# Nanobody variants against a bacterial four helix bundle protein

A tryptophan presents its broad ring on one helix of the target, a bacterial four helix bundle protein, near several tyrosines and a run of glutamates. The structures and binding effects described here are computed, not measured.

Target sequence: MEKNVKKELDTIKQMVLRWQKSYLGWARDDGGNDYLIEEFSEEISMYVSPLVRRLCENDFLTSFEHHEFMDSCYNQLNELHDLIKIKEAETKTKPKGIWA

Starting nanobody: QWQLVESGGGLVQAGGSLRLSCTASGFIIGEALSGWYRQTAGNEREWVADILLLGRISYADSVKGRFTISRDNAKNTVYLQMNSLKPEDTAVYYCAATDHDSNEPSWGQGTPVTVSS

Modelled complex:
């Protein structure tokens, strides 16, 4: 993998991580957050997947590198799901009545 | 410094309409998650509607079909069009947007809405 291609993939990865943080911050403590997971998944498929596919189609990535990178992006989606579940569980175990 | 300023609240009769505005400064609203919450005295803030990063929109069941959220990126403003208002819509309405640095929403000052029967 060429150095400039790796730098572009690292930029995409950092963008996906920033999206994940925004969704986690927006998630409601009381649940009903599945639509956030759907939106994040849609962002990856609409913006990330076509960019990385073009790199593979132009021989800047092997098929293995393409799939490995996309798997790493979708793992961020799974992580967001887990983080939201933790956030919801913390609300269920805390006394109600204090608003921040 | 991020700032959100709501306007457009007031007193309206049941069945009437109001349009709330939320203008952002210090950031670009089209690059943030943003939405509307409402709060009555002695209760927790209730989610009303939001616009996500790609423009996906969602509504609370209690307002679906009556309220419309929209975003005008040229004016850096999010709107809530409230139609067919009911007394139970009476609340202070708050605009919120994502805070990327603290992982928590930033909030406006609130705009009061009163719907008389």
């Amino acid at each position: 993998m060429e150095k400039n291609v790796k730098k572009e993939l690292d930029t995409i990865k950092q963008m996906v991580l920033r999206w994940q943080k925004s969704y986690l911050g927006w998630a409601r403590d009381d649940g009903g957050n599945d639509y956030l997971i759907e939106e994040f998944s849609e962002e990856i498929s609409m913006y990330v997947s076509p960019l990385v596919r073009r790199l593979c189609e132009n021989d800047f990535l092997t098929s293995f590198e393409h799939h490995e990178f996309m798997d790493s992006c979708y793992n961020q989606l799974n992580e967001l799901h887990d983080l939201i579940k933790i956030k919801e569980a913390e609300t269920k175990t805390k006394p109600k009545g204090i608003w921040a | 410094q991020w700032q959100l300023v709501e306007s457009g609240g007031g007193l309206v009769q049941a069945g009437g309409s109001l349009r709330l505005s939320c203008t952002a400064s210090g950031f670009i609203i089209g690059e943030a998650l943003s939405g509307w919450y409402r709060q009555t005295a002695g209760n927790e803030r209730e989610w009303v509607a939001d616009i996500l990063l790609l423009g996906r929109i969602s509504y609370a069941d209690s307002v679906k079909g009556r309220f419309t959220i929209s975003r005008d990126n040229a004016k850096n403003t999010v709107y809530l069009q409230m139609n067919s208002l009911k007394p139970e819509d009476t609340a202070v309405y708050y605009c919120a947007a994502t805070d990327h640095d603290s992982n928590e929403p930033s909030w406006g000052q609130g705009t009061p809405v009163t719907v008389s029967s």

Numbering is sequential along each chain, without an antibody scheme. Every edit is made to the best binder so far, called the template, and carries forward only if the design ranks higher.

## Design 1: L54N

Binder Leu54 in CDR2 lies against target Glu39, Glu42, Glu43 and Tyr47. L54N is predicted to disfavor binding. Asn54 makes only a hydrogen bond to Glu39, and binder Ser58 leaves target Tyr35. The small polar amide probably covers this patch less well.

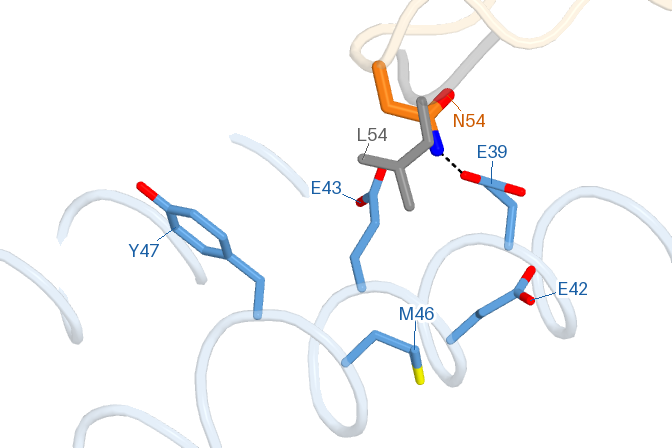
L54N near target Glu39, Glu42, Glu43 and Tyr47, with the old side chain gray, the new one orange and target residues blue. Throughout, dashed lines are the polar contacts of just the one model drawn; the text counts only contacts that most of the models share.

## Design 2: L33F/L54K

Binder Leu33 in CDR1 contacts target Tyr23 and Trp26, while Leu54 covers the glutamate patch. Together, L33F/L54K appears neutral in the prediction. Phe33 adds target Ser22, and Lys54 trades broad contact for a salt bridge to target Glu43. Gains and losses may cancel.

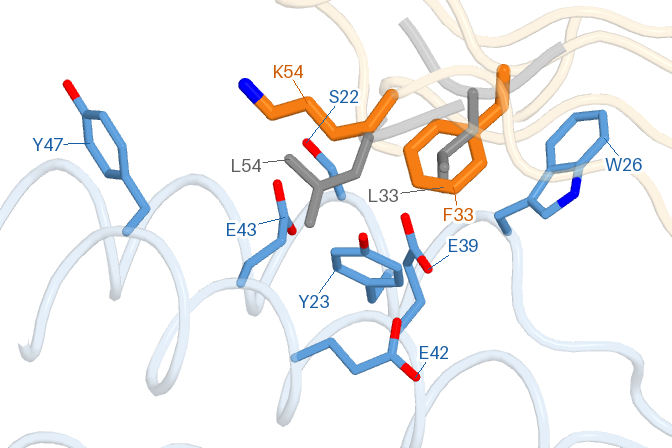
L33F/L54K with target Ser22, Tyr23, Trp26 and Glu43.

## Design 3: S58Y

Binder Ser58 in CDR2 rests on target Tyr35. The predicted verdict on S58Y is neutral. Tyr58 keeps that contact and hydrogen-bonds to target Glu39, and binder His100 reaches target Arg18, without evident benefit.

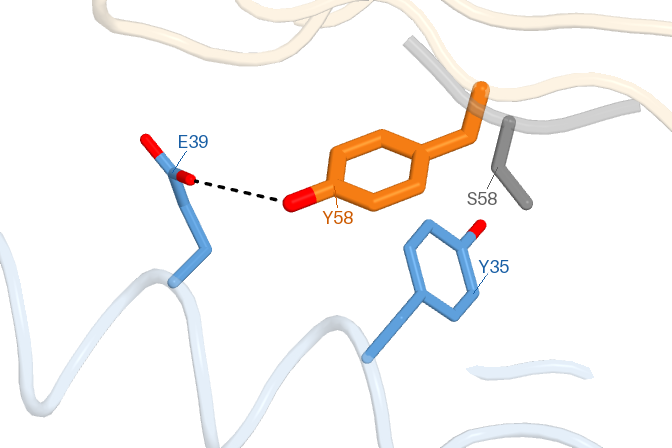
S58Y with target Tyr35 and Glu39.

## Design 4: D50F

Binder Asp50 in CDR2 touches and hydrogen-bonds to target Trp26 and Tyr35. Predicted binding with D50F worsens sharply, and no reliable complex emerges. In this template, a ring may fit too poorly to repay the lost hydrogen bonds.

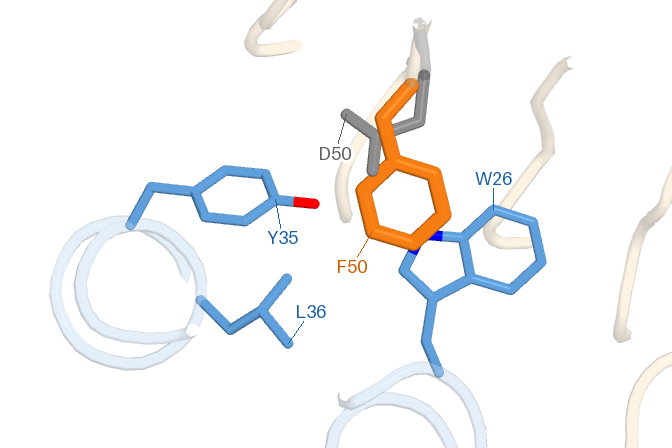
D50F laid onto the earlier pose, with target Trp26, Tyr35 and Leu36.

## Design 5: G35E/T98S

Binder Gly35 in CDR1 grazes target Trp26, and Thr98 in CDR3 meets target Ser22. Introducing G35E/T98S greatly decreases predicted affinity, leaving the binder's placement uncertain. Glutamate may crowd the tryptophan, but neither edit is tested alone.

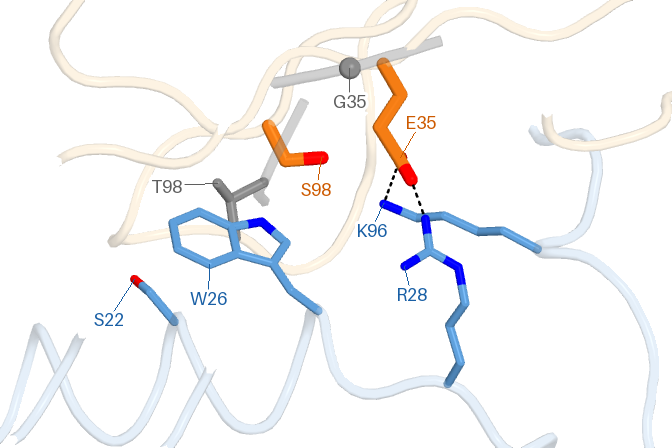
G35E/T98S with target Ser22, Trp26, Arg28 and Lys96.

## Design 6: N103L

Binder Asn103 in CDR3 brushes target Lys21 and Gly25. N103L has a neutral influence on modelled binding. Leu103 skims the same residues and target Leu24, probably too lightly to bury much hydrophobic surface.

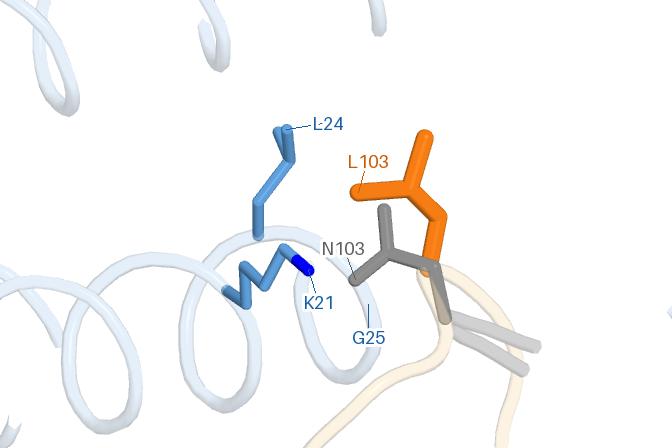
N103L with target Lys21, Leu24 and Gly25.

## Design 7: G55H

Binder Gly55 in CDR2 just reaches target Glu39. Taken on its own, G55H is expected to disfavor binding. His55 finds no lasting partner, although binder His100 gains target Arg18. The loop may need glycine's backbone freedom.

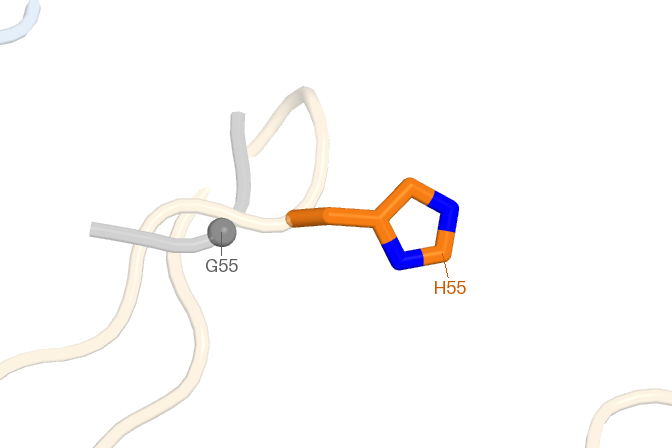
G55H, with no target residue close enough to draw.

## Design 8: D50Y

Binder Asp50 still hydrogen-bonds to target Trp26 and Tyr35. The computed verdict on D50Y is a large loss, with no dependable docking. Tyrosine's hydroxyl offers no rescue, suggesting that this template accommodates bulk here poorly.

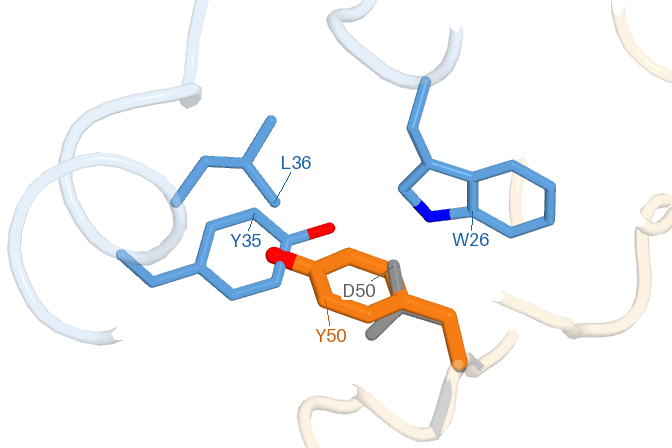
D50Y laid onto the earlier pose, with target Trp26, Tyr35 and Leu36.

## Design 9: L52M

Binder Leu52 in CDR2 nestles among target Tyr35, Leu36 and Glu39. Modelled binding with L52M worsens. Met52 retains only Glu39, while binder Ser58 and Pro105 lose target Tyr35 and Trp26, respectively. Leucine's branched shape probably fits better.

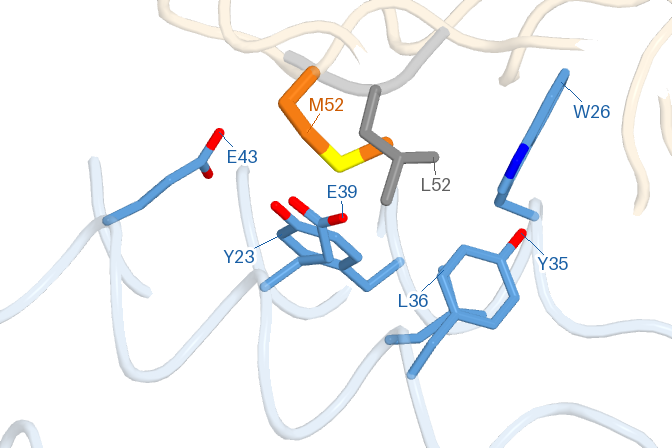
L52M with target Trp26, Tyr35, Leu36 and Glu39.

## Design 10: E31R

Binder Glu31 in CDR1 has no consistent target contact. Introducing E31R increases predicted affinity, and the edit joins the template. Arg31 also lacks a partner, but binder His100 gains target Glu43. Reversing the charge may suit the acidic site from a distance.

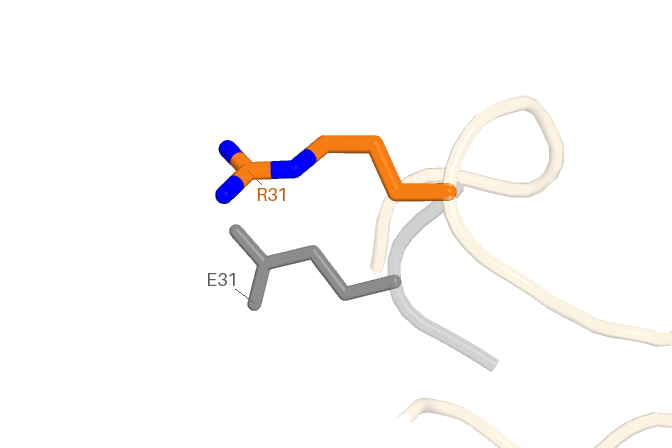
E31R, with no target residue close enough to draw.

## Design 11: P105E

In the new template, binder Pro105 in CDR3 only grazes target Trp26. P105E is predicted to favor binding and is kept. Glu105 makes no stable contact, but binder Leu33 and His100 gain target Ser22, the histidine with a hydrogen bond. Removing proline may let CDR3 settle differently.

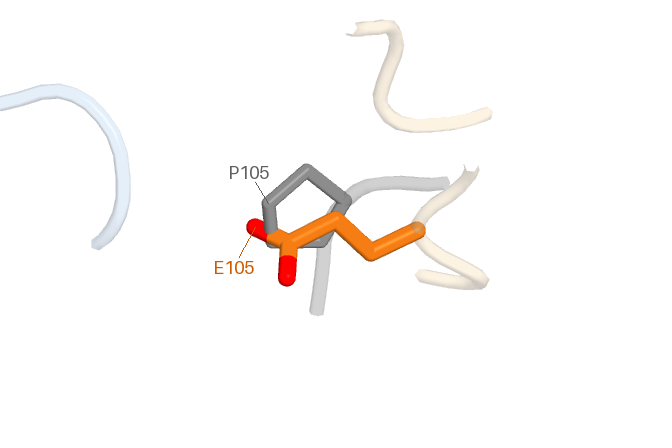
P105E with the old binder laid onto the new pose and no target residue close enough to draw.

## Design 12: D50F on the E31R/P105E template

Binder Asp50 now touches target Trp26 and Tyr35, hydrogen-bonding only to Tyr35. Here D50F appears neutral in the prediction. Phe50 lies against target Trp26 and Arg28, while binder Ser58, Ala96 and Asn103 gain target Arg28, Trp26 and Arg18, respectively. The same edit cost heavily before, so the intervening edits may permit an arrangement that accepts the ring.

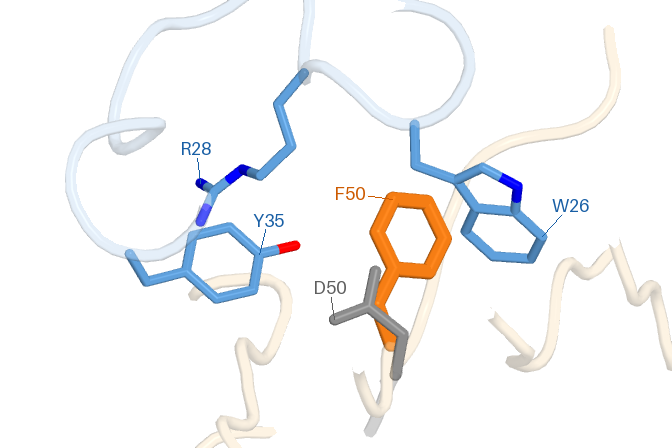
D50F with target Trp26, Arg28 and Tyr35.

## Design 13: L33D/R56Y

Binder Leu33 contacts target Ser22, Tyr23 and Trp26, and Arg56 in CDR2 forms salt bridges with target Glu38, Glu39 and Glu42. The predicted verdict on L33D/R56Y is a large loss, without a trustworthy complex. Burying aspartate against aromatic rings is a plausible cause, though the tyrosine may contribute.

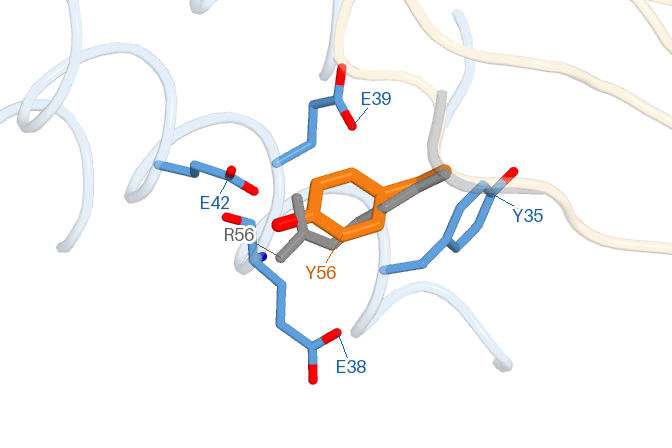
R56Y laid onto the earlier pose, with target Tyr35, Glu38, Glu39 and Glu42.

## Design 14: D50S/S58A

Binder Asp50 meets target Trp26 and Tyr35, and binder Ser58 shares that tyrosine. Predicted binding with D50S/S58A improves, and both edits enter the template. The new residues preserve these contacts, including the hydrogen bond to Tyr35. Binder Tyr37 and Ala96 gain Trp26, and binder Arg56 adds a backbone hydrogen bond to target Glu39. Smaller, uncharged side chains may allow closer seating, but neither edit can be credited alone.

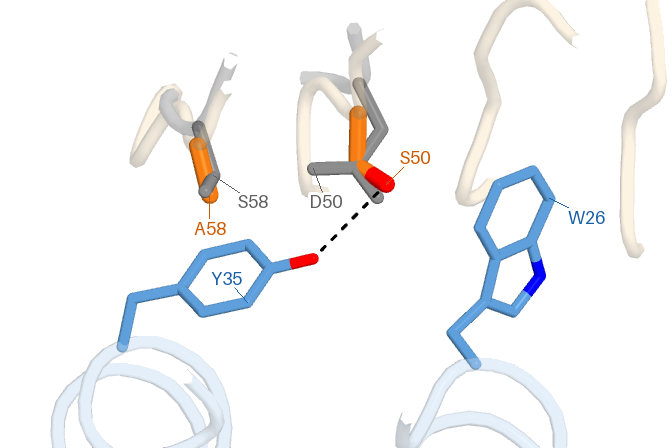
D50S/S58A with target Trp26 and Tyr35.

## Design 15: S50F/H100P

Binder Ser50 touches target Trp26 and Tyr35, while His100 in CDR3 spans target Trp19, Ser22, Tyr23 and Glu43. Introducing S50F/H100P greatly decreases predicted affinity, and the docking becomes uncertain. Proline removes both the imidazole and a backbone hydrogen-bond donor, but phenylalanine's mixed history means either edit could be responsible.

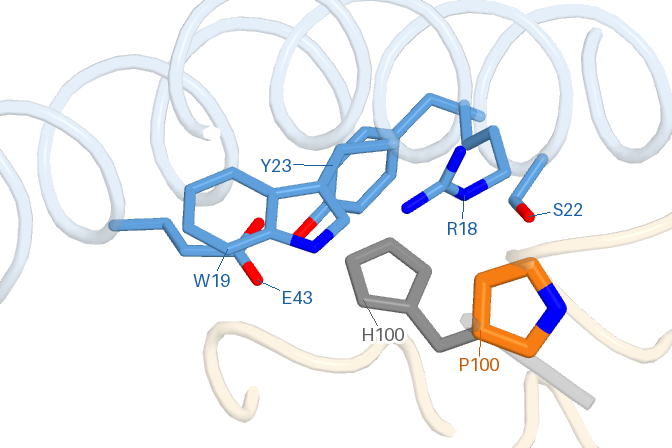
H100P laid onto the earlier pose, with target Trp19, Ser22, Tyr23 and Glu43.

## Design 16: R56S

Binder Arg56 lies along target Tyr35, Glu38 and Glu39, with salt bridges to target Glu38 and Glu42. R56S has a neutral influence on predicted binding. Ser56 keeps the backbone hydrogen bond to Glu39 and adds one from its side chain, while binder Leu52 gains target Tyr23. The salt bridges seem replaceable.

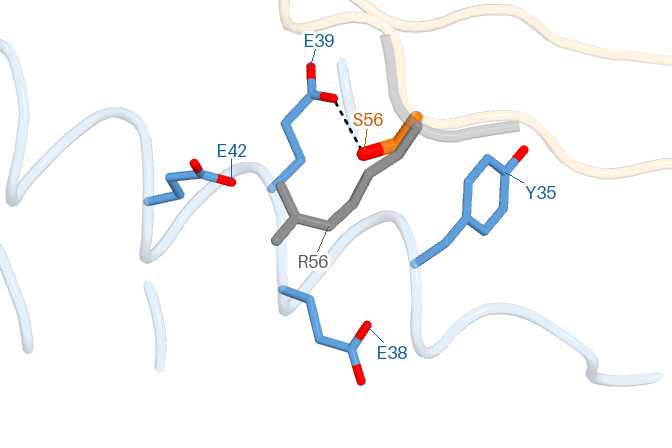
R56S with target Tyr35, Glu38, Glu39 and Glu42.

## Design 17: S34D

Binder Ser34 in CDR1 makes glancing contact with target Trp26. Taken on its own, S34D is predicted to disfavor binding strongly. No reliable complex is available to explain this, though the charge may disturb the binder's packing beside Leu33.

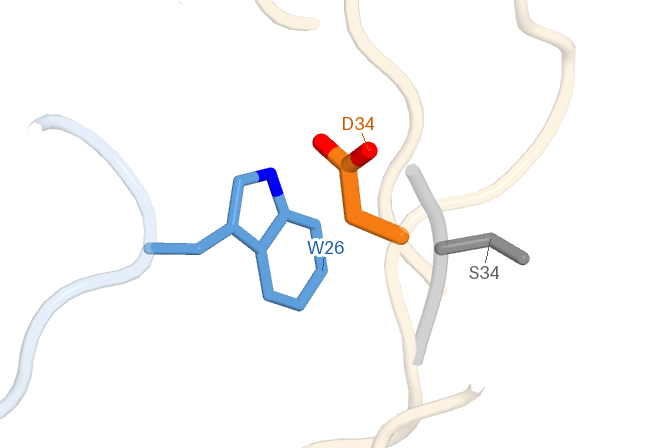
S34D laid onto the earlier pose, with target Trp26.

## The resulting template

The best design carries E31R/D50S/S58A/P105E. It ranks far above the start in predicted binding, and its interface is modelled with confidence.

Final sequence: QWQLVESGGGLVQAGGSLRLSCTASGFIIGRALSGWYRQTAGNEREWVASILLLGRIAYADSVKGRFTISRDNAKNTVYLQMNSLKPEDTAVYYCAATDHDSNEESWGQGTPVTVSS

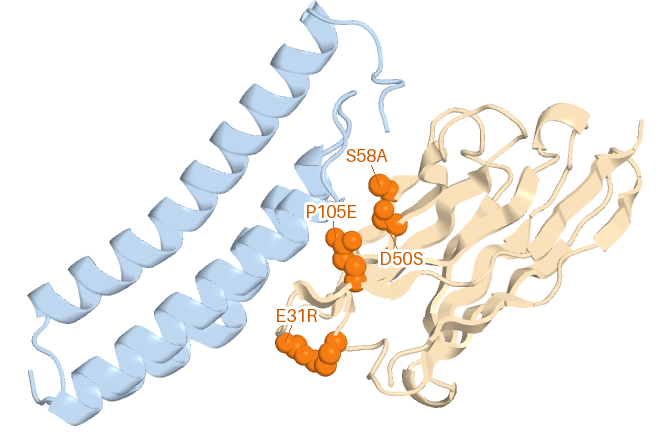
The whole final complex, with the target pale blue, the binder pale orange and side chains that differ from the start as orange spheres.

## What this target wants from a binder

The predictions favor close, uncharged packing around target Trp26 and Tyr35. Binder Leu33, Tyr37, Ser50 and Ala96 surround the tryptophan, while Ser50, Leu52 and Ala58 meet the tyrosine. Small residues at binder positions 50 and 58 do best as a pair, alongside a hydrophobic residue at 33 and a branched leucine at 52.

Along the target's acidic helix, they favor binder Leu54 over asparagine and glycine at 55, while position 56 accepts arginine or serine. Binder His100 links target Ser22 and Glu43 and looks worth keeping. Binder Arg31 and Glu105 appear to help indirectly.

The predictions argue against acidic residues at binder positions 33 to 35, although only S34D is tested alone. Proline at 100 is suspect, and aromatic rings at 50 are risky, with phenylalanine tolerated in only one template.